Minibinder variants against the Holliday junction resolvase RecU

The target was RecU from Bacillota, with this sequence: MTSWRSLGHRGDATEDIINATNKYYELHEVAVVNKMPVPIKVIEIESSIIKKAFFEEKSTVDYYGIVQGIPIVFDAKETEKKSLPLQNIHLHQIEYMKKVRKQNGLAFLIVHFKYYGEFILIPIEVIDYYYEKSFNGGRKSIPYLELDKNFIIEFKNGILHYLDTLNIYLEYIDKNKFAKYL

The starting binder was: RYRFVLEERREGTPAETAAGLARYRAIARRFAGATGPHARVAFRLALHRLVRLFPRVFSLRREEEER

Computed backbone of the complex, before any changes:
Amino acid sequence: MTSWRSLGHRGDATEDIINATNKYYELHEVAVVNKMPVPIKVIEIESSIIKKAFFEEKSTVDYYGIVQGIPIVFDAKETEKKSLPLQNIHLHQIEYMKKVRKQNGLAFLIVHFKYYGEFILIPIEVIDYYYEKSFNGGRKSIPYLELDKNFIIEFKNGILHYLDTLNIYLEYIDKNKFAKYL
Amino acid sequence: RYRFVLEERREGTPAETAAGLARYRAIARRFAGATGPHARVAFRLALHRLVRLFPRVFSLRREEEER
């Protein structure tokens, strides 16, 4: 098992778990899932050497992959609160995830709710519901207690088994179980 | 725990049914002899894709596993 870092590296801990999980899936030939490199915009090149560049804002997600012919994209988030603040999810990320869904891929967040000690998968259909509702007088967060607990992800033996949870996501899509979110 | 059961729907044309069954047999052959929880989850995801390709031939039903 990888050792966990101190309090000052909490976001790194969730990404470490996901990175270890993705290595496990690749080793067993179940899925290929990679973390996106940090985006940069090159301003000046001289003789094949980058002289100036800027870090761009992330307009997509951190992770993309393919599992058994199914494209997946997702971000990892964590919070010590009882809800995930919507300000932690950029509009461009939501728009990108919706485009992936239109292509029959899966788009979601993996959220570590530290207050509850749980990891949960939040499909883009649910994220979009709370996001749209927030512009109509609704809350500015996604509360853990309102989430469907079938999407809790089992963390066992250092592996966050989110592919098992994707079976539930696919079932919900196929059987129109997101209809309550419109 | 639960499992997914692949069920036949009788709403496909003969051509759709033949193509769907051929695709299913290829998936079953691909996973023949595979064991363990990682192989099981991969097979279930492949079956979900099969149903998405042939919705008039197959459906998946979720059952809770109990003894």

Every structure and binding outcome described here was predicted by computation rather than measured.

1. The binder variant with Val41→Asn, Leu60→Glu and Arg62→His was predicted to bind less strongly than the starting design, which remained the reference, meaning the best design so far. Position 41 lay in helix 2, and the others in strand 2. Neither design could be placed reliably on the target, so contacts offered no explanation.

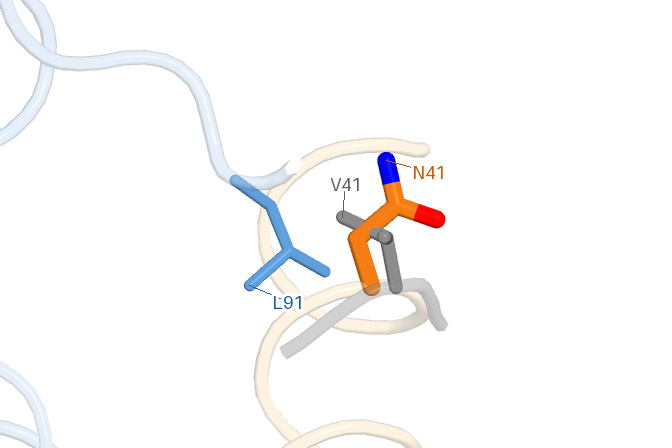
Val41→Asn near target Leu91, with the old binder laid onto the new pose, the old side chain gray, the new one orange and the target blue. Here and below, any dashes link polar atoms that lie close in one sampled model; the discussion ignores those that don't recur across predictions.

2. With Arg44→Asp, predicted binding was better, and this variant became the reference. The binder now adopted a well-defined pose, although Asp44, in helix 2, only grazed target Asn167. Removing arginine may therefore have mattered more than adding aspartate.

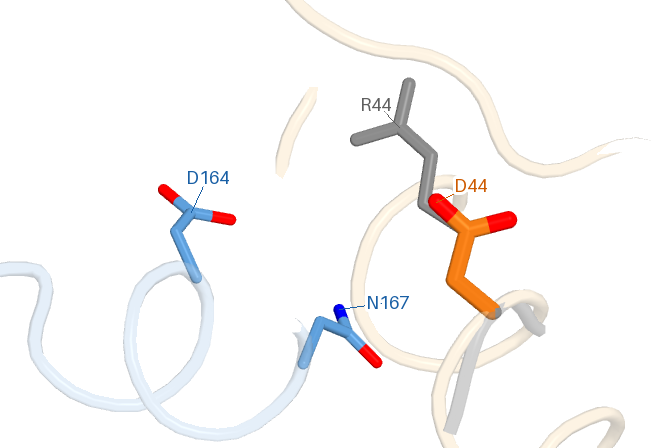
Arg44→Asp beside target Asp164 and Asn167.

3. Following Leu45→Ile and Arg49→Pro, the modelled complex showed severely impaired binding. In the reference, Leu45 rested against target Val67, Gln68, Leu163 and Asn167, its backbone hydrogen-bonding to Asn167, while Arg49 lay against target Gly69 and Ile70. The variant had no dependable pose. Proline could have disrupted helix 2, or isoleucine's branching could have fitted poorly.

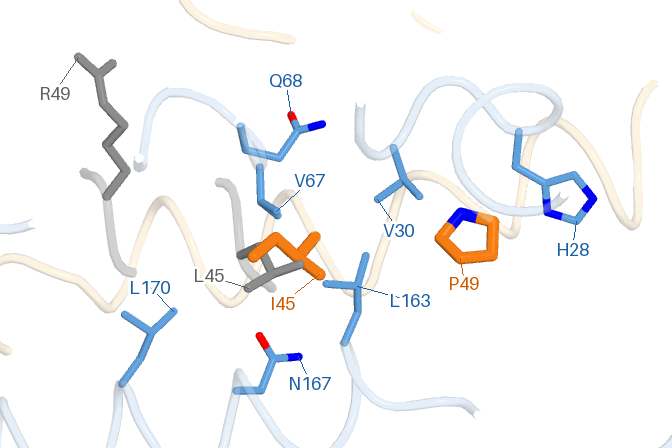
Leu45→Ile and Arg49→Pro with target Val67, Gln68, Leu163 and Asn167.

4. When Arg49→Tyr was applied, computed binding stayed about flat, and the reference was kept. Tyrosine met target Gly69 and Ile70 as arginine had, suggesting that this contact did not need a positive charge.

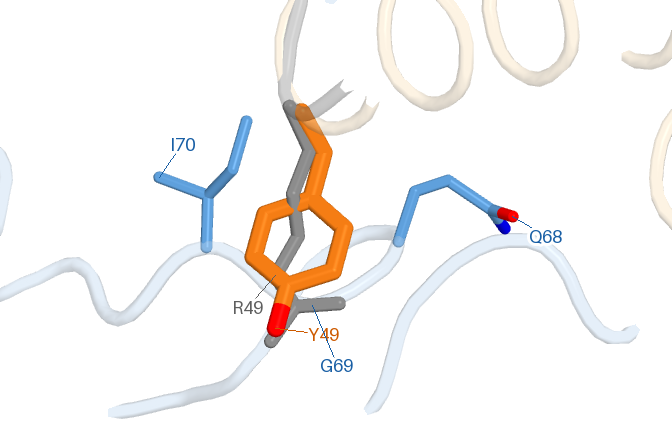
Arg49→Tyr beside target Gln68, Gly69 and Ile70.

5. Carrying Ala42→Glu and Arg52→Leu, the binder formed a predicted interaction far weaker than the reference's. Ala42, in helix 2, had sat against target Val30 and Gln68. Further along, Arg52 had hydrogen-bonded to the backbone and side chain of target Asn104 and touched Leu170, despite the nearby positive charge of target Arg101. The variant's placement was uncertain, and this step could not separate the mutations.

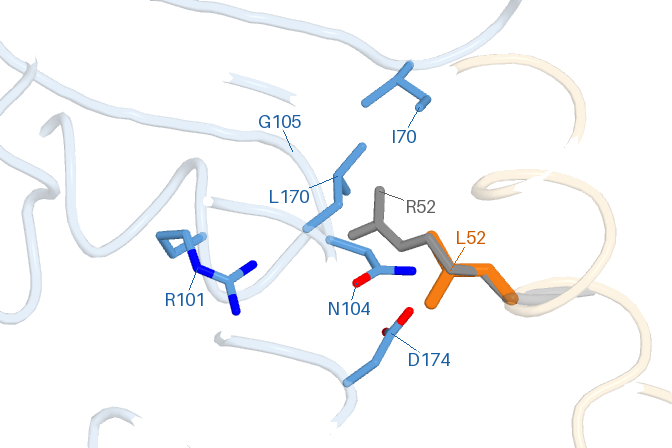
Arg52→Leu, laid onto the earlier pose, with target Arg101, Asn104 and Leu170.

6. The Val41→Ile, Leu45→Gly and Arg49→Phe variant was expected to bind much less strongly. Val41 had contacted target Leu163 and Asp164, but no new contacts could be trusted. Glycine removed Leu45's hydrophobic side chain and tends to loosen helices, a plausible cause that was not isolated.

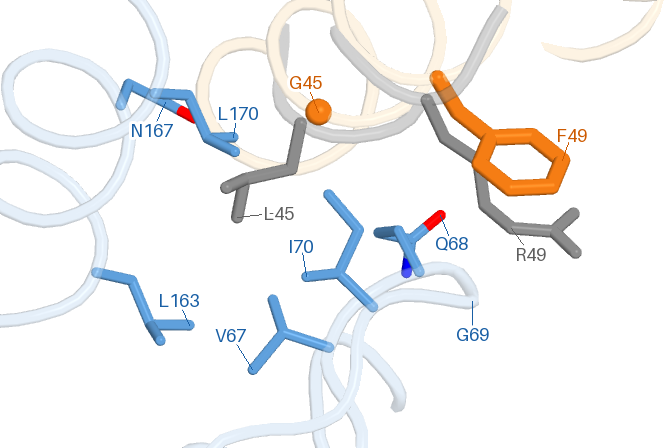
Leu45→Gly and Arg49→Phe with target Val67, Gly69, Ile70 and Leu163.

7. With Val41→Ile alone, binding was predicted to be poorer. Isoleucine added just one carbon where valine had met target Leu163 and Asp164, yet the pose became uncertain. The contacts did not explain this sensitivity.

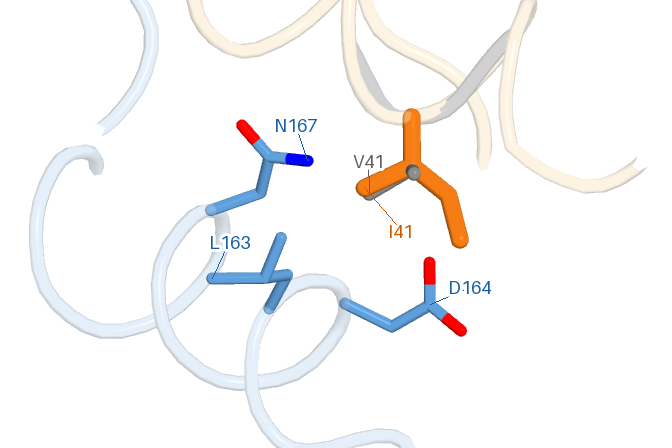
Val41→Ile, laid onto the earlier pose, with target Leu163, Asp164 and Asn167.

8. Following Arg52→Leu alone, the complex showed greatly impaired computed binding. No reliable pose remained, so this mutation could produce a large loss without the Ala42→Glu of step 5. Leucine's side chain cannot donate hydrogen bonds, suggesting that arginine's bonds to target Asn104 outweighed any repulsion from target Arg101.

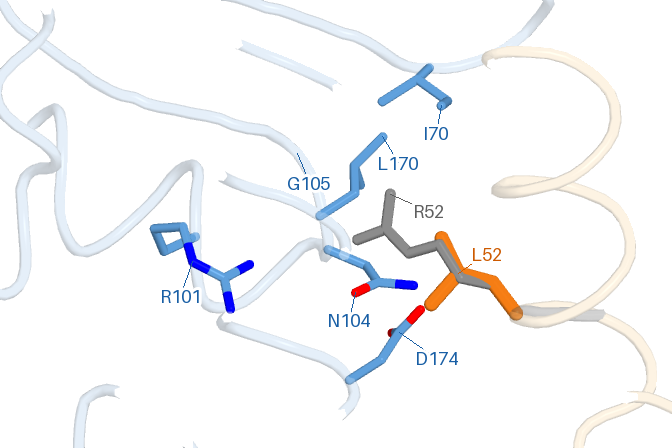
Arg52→Leu, laid onto the earlier pose, near target Ile70, Arg101 and Asn104.

9. When Arg30→Tyr and Arg62→Gln were applied, predicted binding went down sharply. Arg30, in helix 1, had hydrogen-bonded to target Gln68. Arg62 had touched target Ile168 and formed a salt bridge with Glu171, close to the target's like-charged Lys177. Neutral glutamine could not keep that bridge, but with paired mutations and an unresolved pose, the cause stayed open.

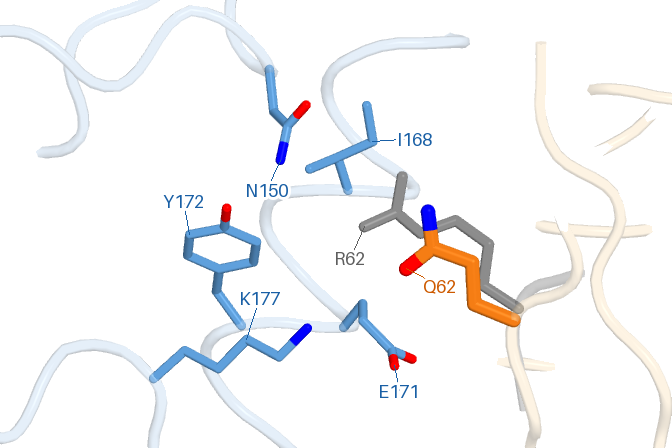
Arg62→Gln with target Ile168, Glu171 and Lys177.

10. Carrying Tyr2→Ser, Leu45→Lys and Arg49→Ala, the binder made a much weaker modelled interaction than the reference. It could not be positioned with confidence. Serine and alanine shortened side chains that had reached target Ile168 and Gly69–Ile70, respectively, while lysine introduced charge where leucine had met target Val67 and Leu163. Any of these might have contributed.

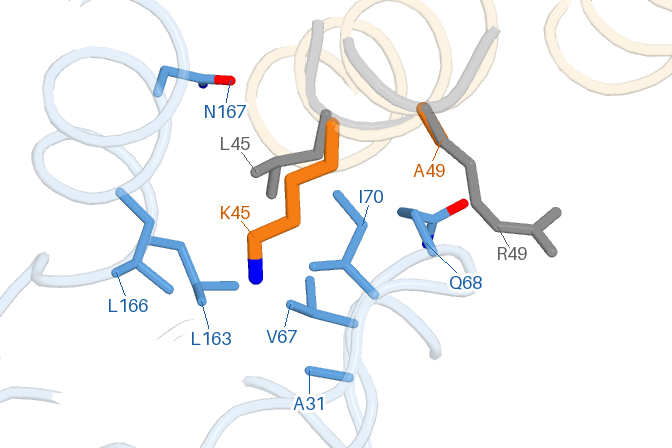
Leu45→Lys and Arg49→Ala, laid onto the earlier pose, with target Val67, Ile70 and Leu163.

11. The His38→Leu, Asp44→Arg and Arg62→Leu variant was predicted to bind less strongly. His38, early in helix 2, had leaned on target His28 and Val30, and Arg62 had paired with target Glu171. The pose was again uncertain. Given step 2, arginine at position 44 might alone have accounted for the decline.

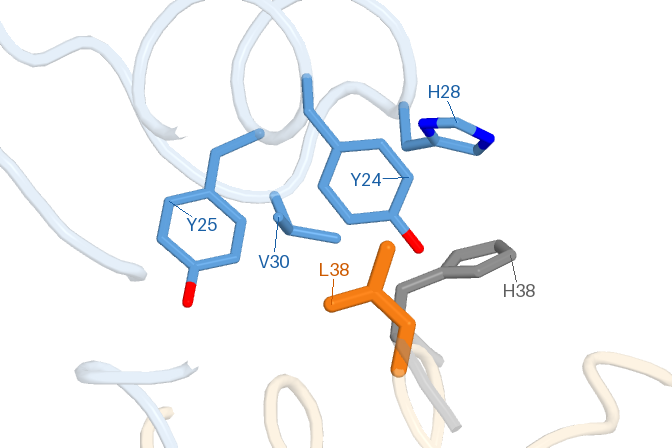
His38→Leu with target Tyr24, Tyr25, His28 and Val30.

12. With Ala42→Thr and Arg52→Lys, binding was expected to be poorer. Threonine still met target Val30 and Gln68. Lysine kept the hydrogen bond to target Asn104's backbone, but lost the one to its side chain and the packing against Asn104 and Leu170. Binder Leu45 also parted from target Val67 and Leu163. New hydrogen bonds to target Tyr24 and Asn167 apparently did not compensate.

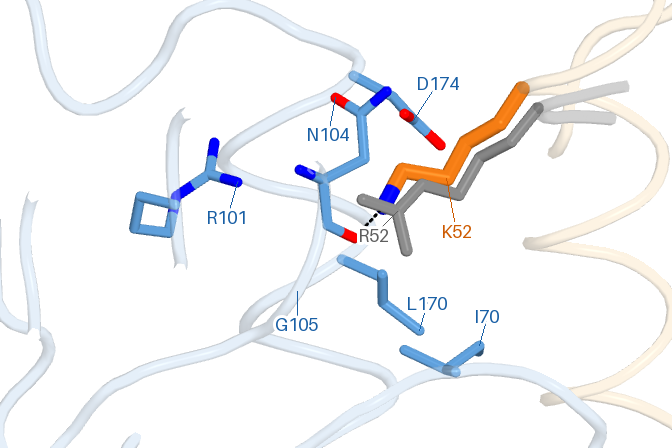
Arg52→Lys with target Arg101, Asn104 and Leu170.

13. Following Ala42→Tyr, His48→Glu and Arg49→Phe, the predicted complex showed badly impaired binding. His48, in helix 2, had hydrogen-bonded to the backbone of target Asn167 and lain against Leu170 and Glu171. The variant gave no trustworthy pose. Glutamate might have been repelled by target Glu171, or tyrosine might have crowded alanine's site.

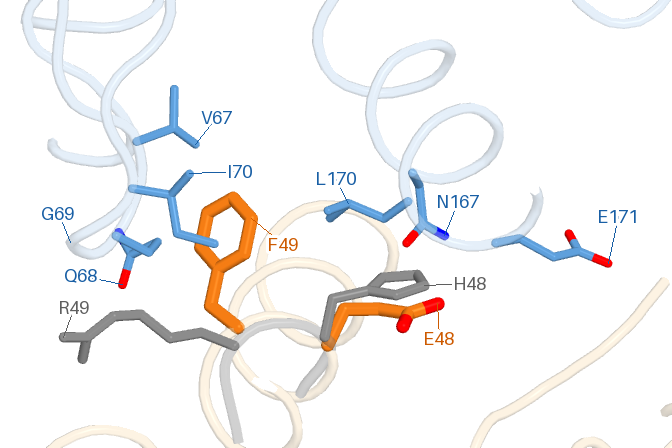
His48→Glu and Arg49→Phe with target Ile70, Asn167, Leu170 and Glu171.

14. When Tyr2→Val, Val41→Glu and His48→Trp were applied, computed binding went up greatly, and all three entered the reference. Glu41 kept valine's neighbours and added hydrogen bonds to target Tyr25, His161 and the backbone of Asp164, while its own backbone bonded to target Asn167. Trp48 lost histidine's hydrogen bond but spread across target Asn167, Leu170, Glu171 and Asp174. Val2, in a loop, only brushed target Ile168. Elsewhere, binder Pro37, His38 and Leu45 gained contacts with target His161, Tyr24 and Leu166, respectively. This step did not single out any mutation.

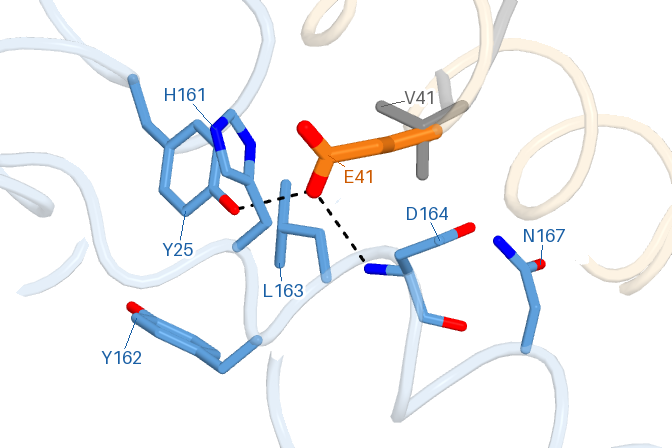
Val41→Glu with target Tyr25, His161, Leu163 and Asp164.

15. Carrying Glu41→Ala and Trp48→His, the binder formed a weaker predicted interaction than the new reference. Alanine still touched target Leu163 and Asp164 but lacked glutamate's side-chain hydrogen bonds, and histidine did not reach target Glu171 or Asp174. Binder Arg52 also lost its bond to target Asn104's backbone. Either mutation could have been responsible.

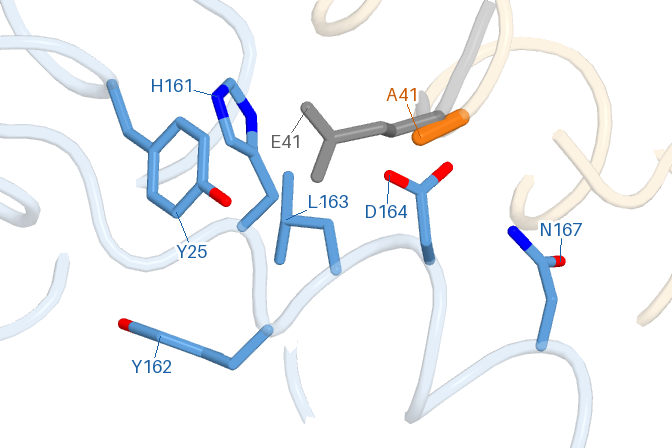
Glu41→Ala with target Tyr25, His161, Leu163 and Asp164.

16. The Glu41→Pro and Asp44→Tyr variant was predicted to bind more strongly and became the reference. Proline gave up glutamate's side-chain hydrogen bonds, retaining contact with target Leu163 and Asp164 and the backbone bond to Asn167. Its place near the start of helix 2 may have made it tolerable. Tyr44, like aspartate, scarcely reached target Asn167. Binder His38 gained contact with target Tyr25, and Trp48 a hydrogen bond to target Asn167, while some packing on the target's Gln68 and Ile70 disappeared. These exchanges did not clearly explain the gain.

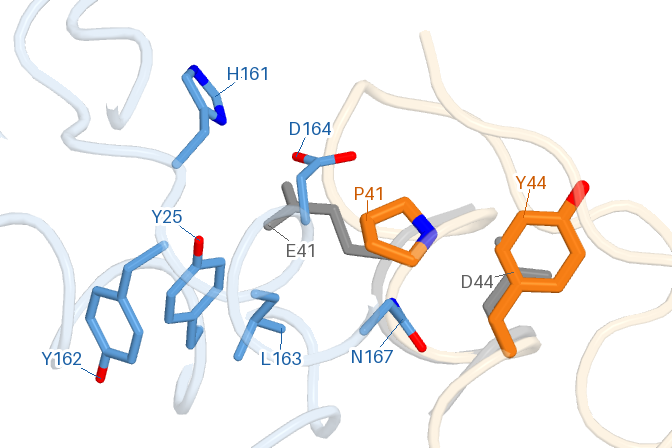
Glu41→Pro and Asp44→Tyr with target Tyr25, Leu163, Asp164 and Asn167.

17. With Trp48→His alone, modelled binding was poorer, so tryptophan stayed. Histidine preserved the hydrogen bond to target Asn167 and the contact with Leu170, but fell short of Glu171 and Asp174. The larger indole ring probably helped by covering more of that target helix.

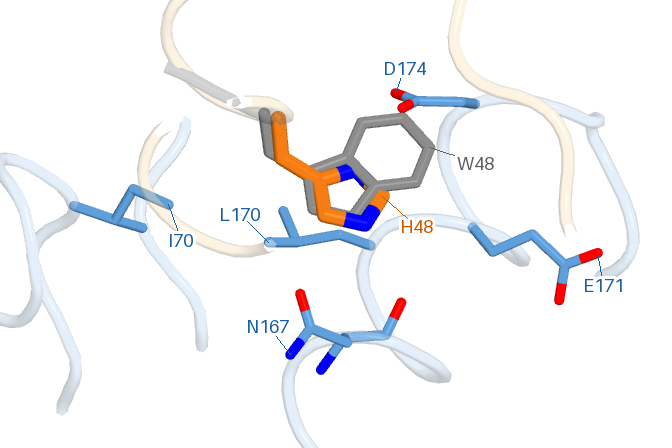
Trp48→His with target Asn167, Leu170, Glu171 and Asp174.

The best design overall came from step 16. It differed from the start by Tyr2→Val, Val41→Pro, Arg44→Tyr and His48→Trp, had a confidently modelled interface, and was predicted to bind far better.

Its sequence was: RVRFVLEERREGTPAETAAGLARYRAIARRFAGATGPHARPAFYLALWRLVRLFPRVFSLRREEEER

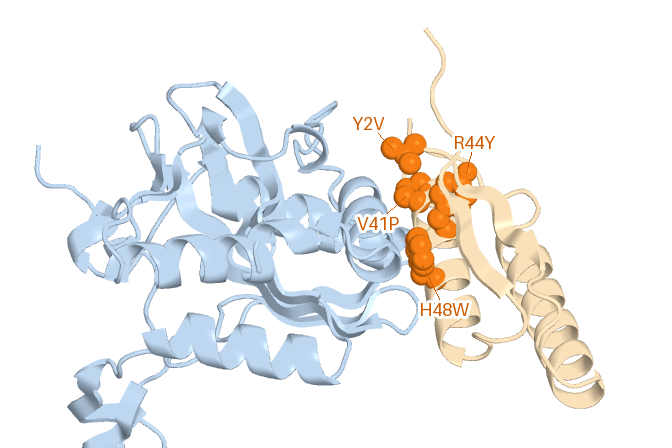
The final complex, with the target pale blue, the binder pale orange and side chains that differ from the start as orange spheres.

The predictions favored an interface carried by binder helix 2. Leu45 supplied hydrophobic contact with target Val67, Leu163 and Leu166, Trp48 laid a broad aromatic ring along target Asn167 to Asp174, and Arg52 offered a long hydrogen-bond donor to target Asn104. On the flanks, His38 bonded to target Tyr24 and Arg62 paired with target Glu171. Single mutations supported the choices at positions 48 and 52, whereas 38, 45 and 62 were changed only in combinations.

Elsewhere on the binder, the predictions favored proline or glutamate at 41 and a small alanine at 42, each judged alongside other mutations, and accepted aspartate or tyrosine at 44 and arginine or tyrosine at 49. They argued against isoleucine at 41, arginine at 44 and leucine at 52 and, less conclusively, against glycine or lysine at 45, glutamate at 48 and proline at 49.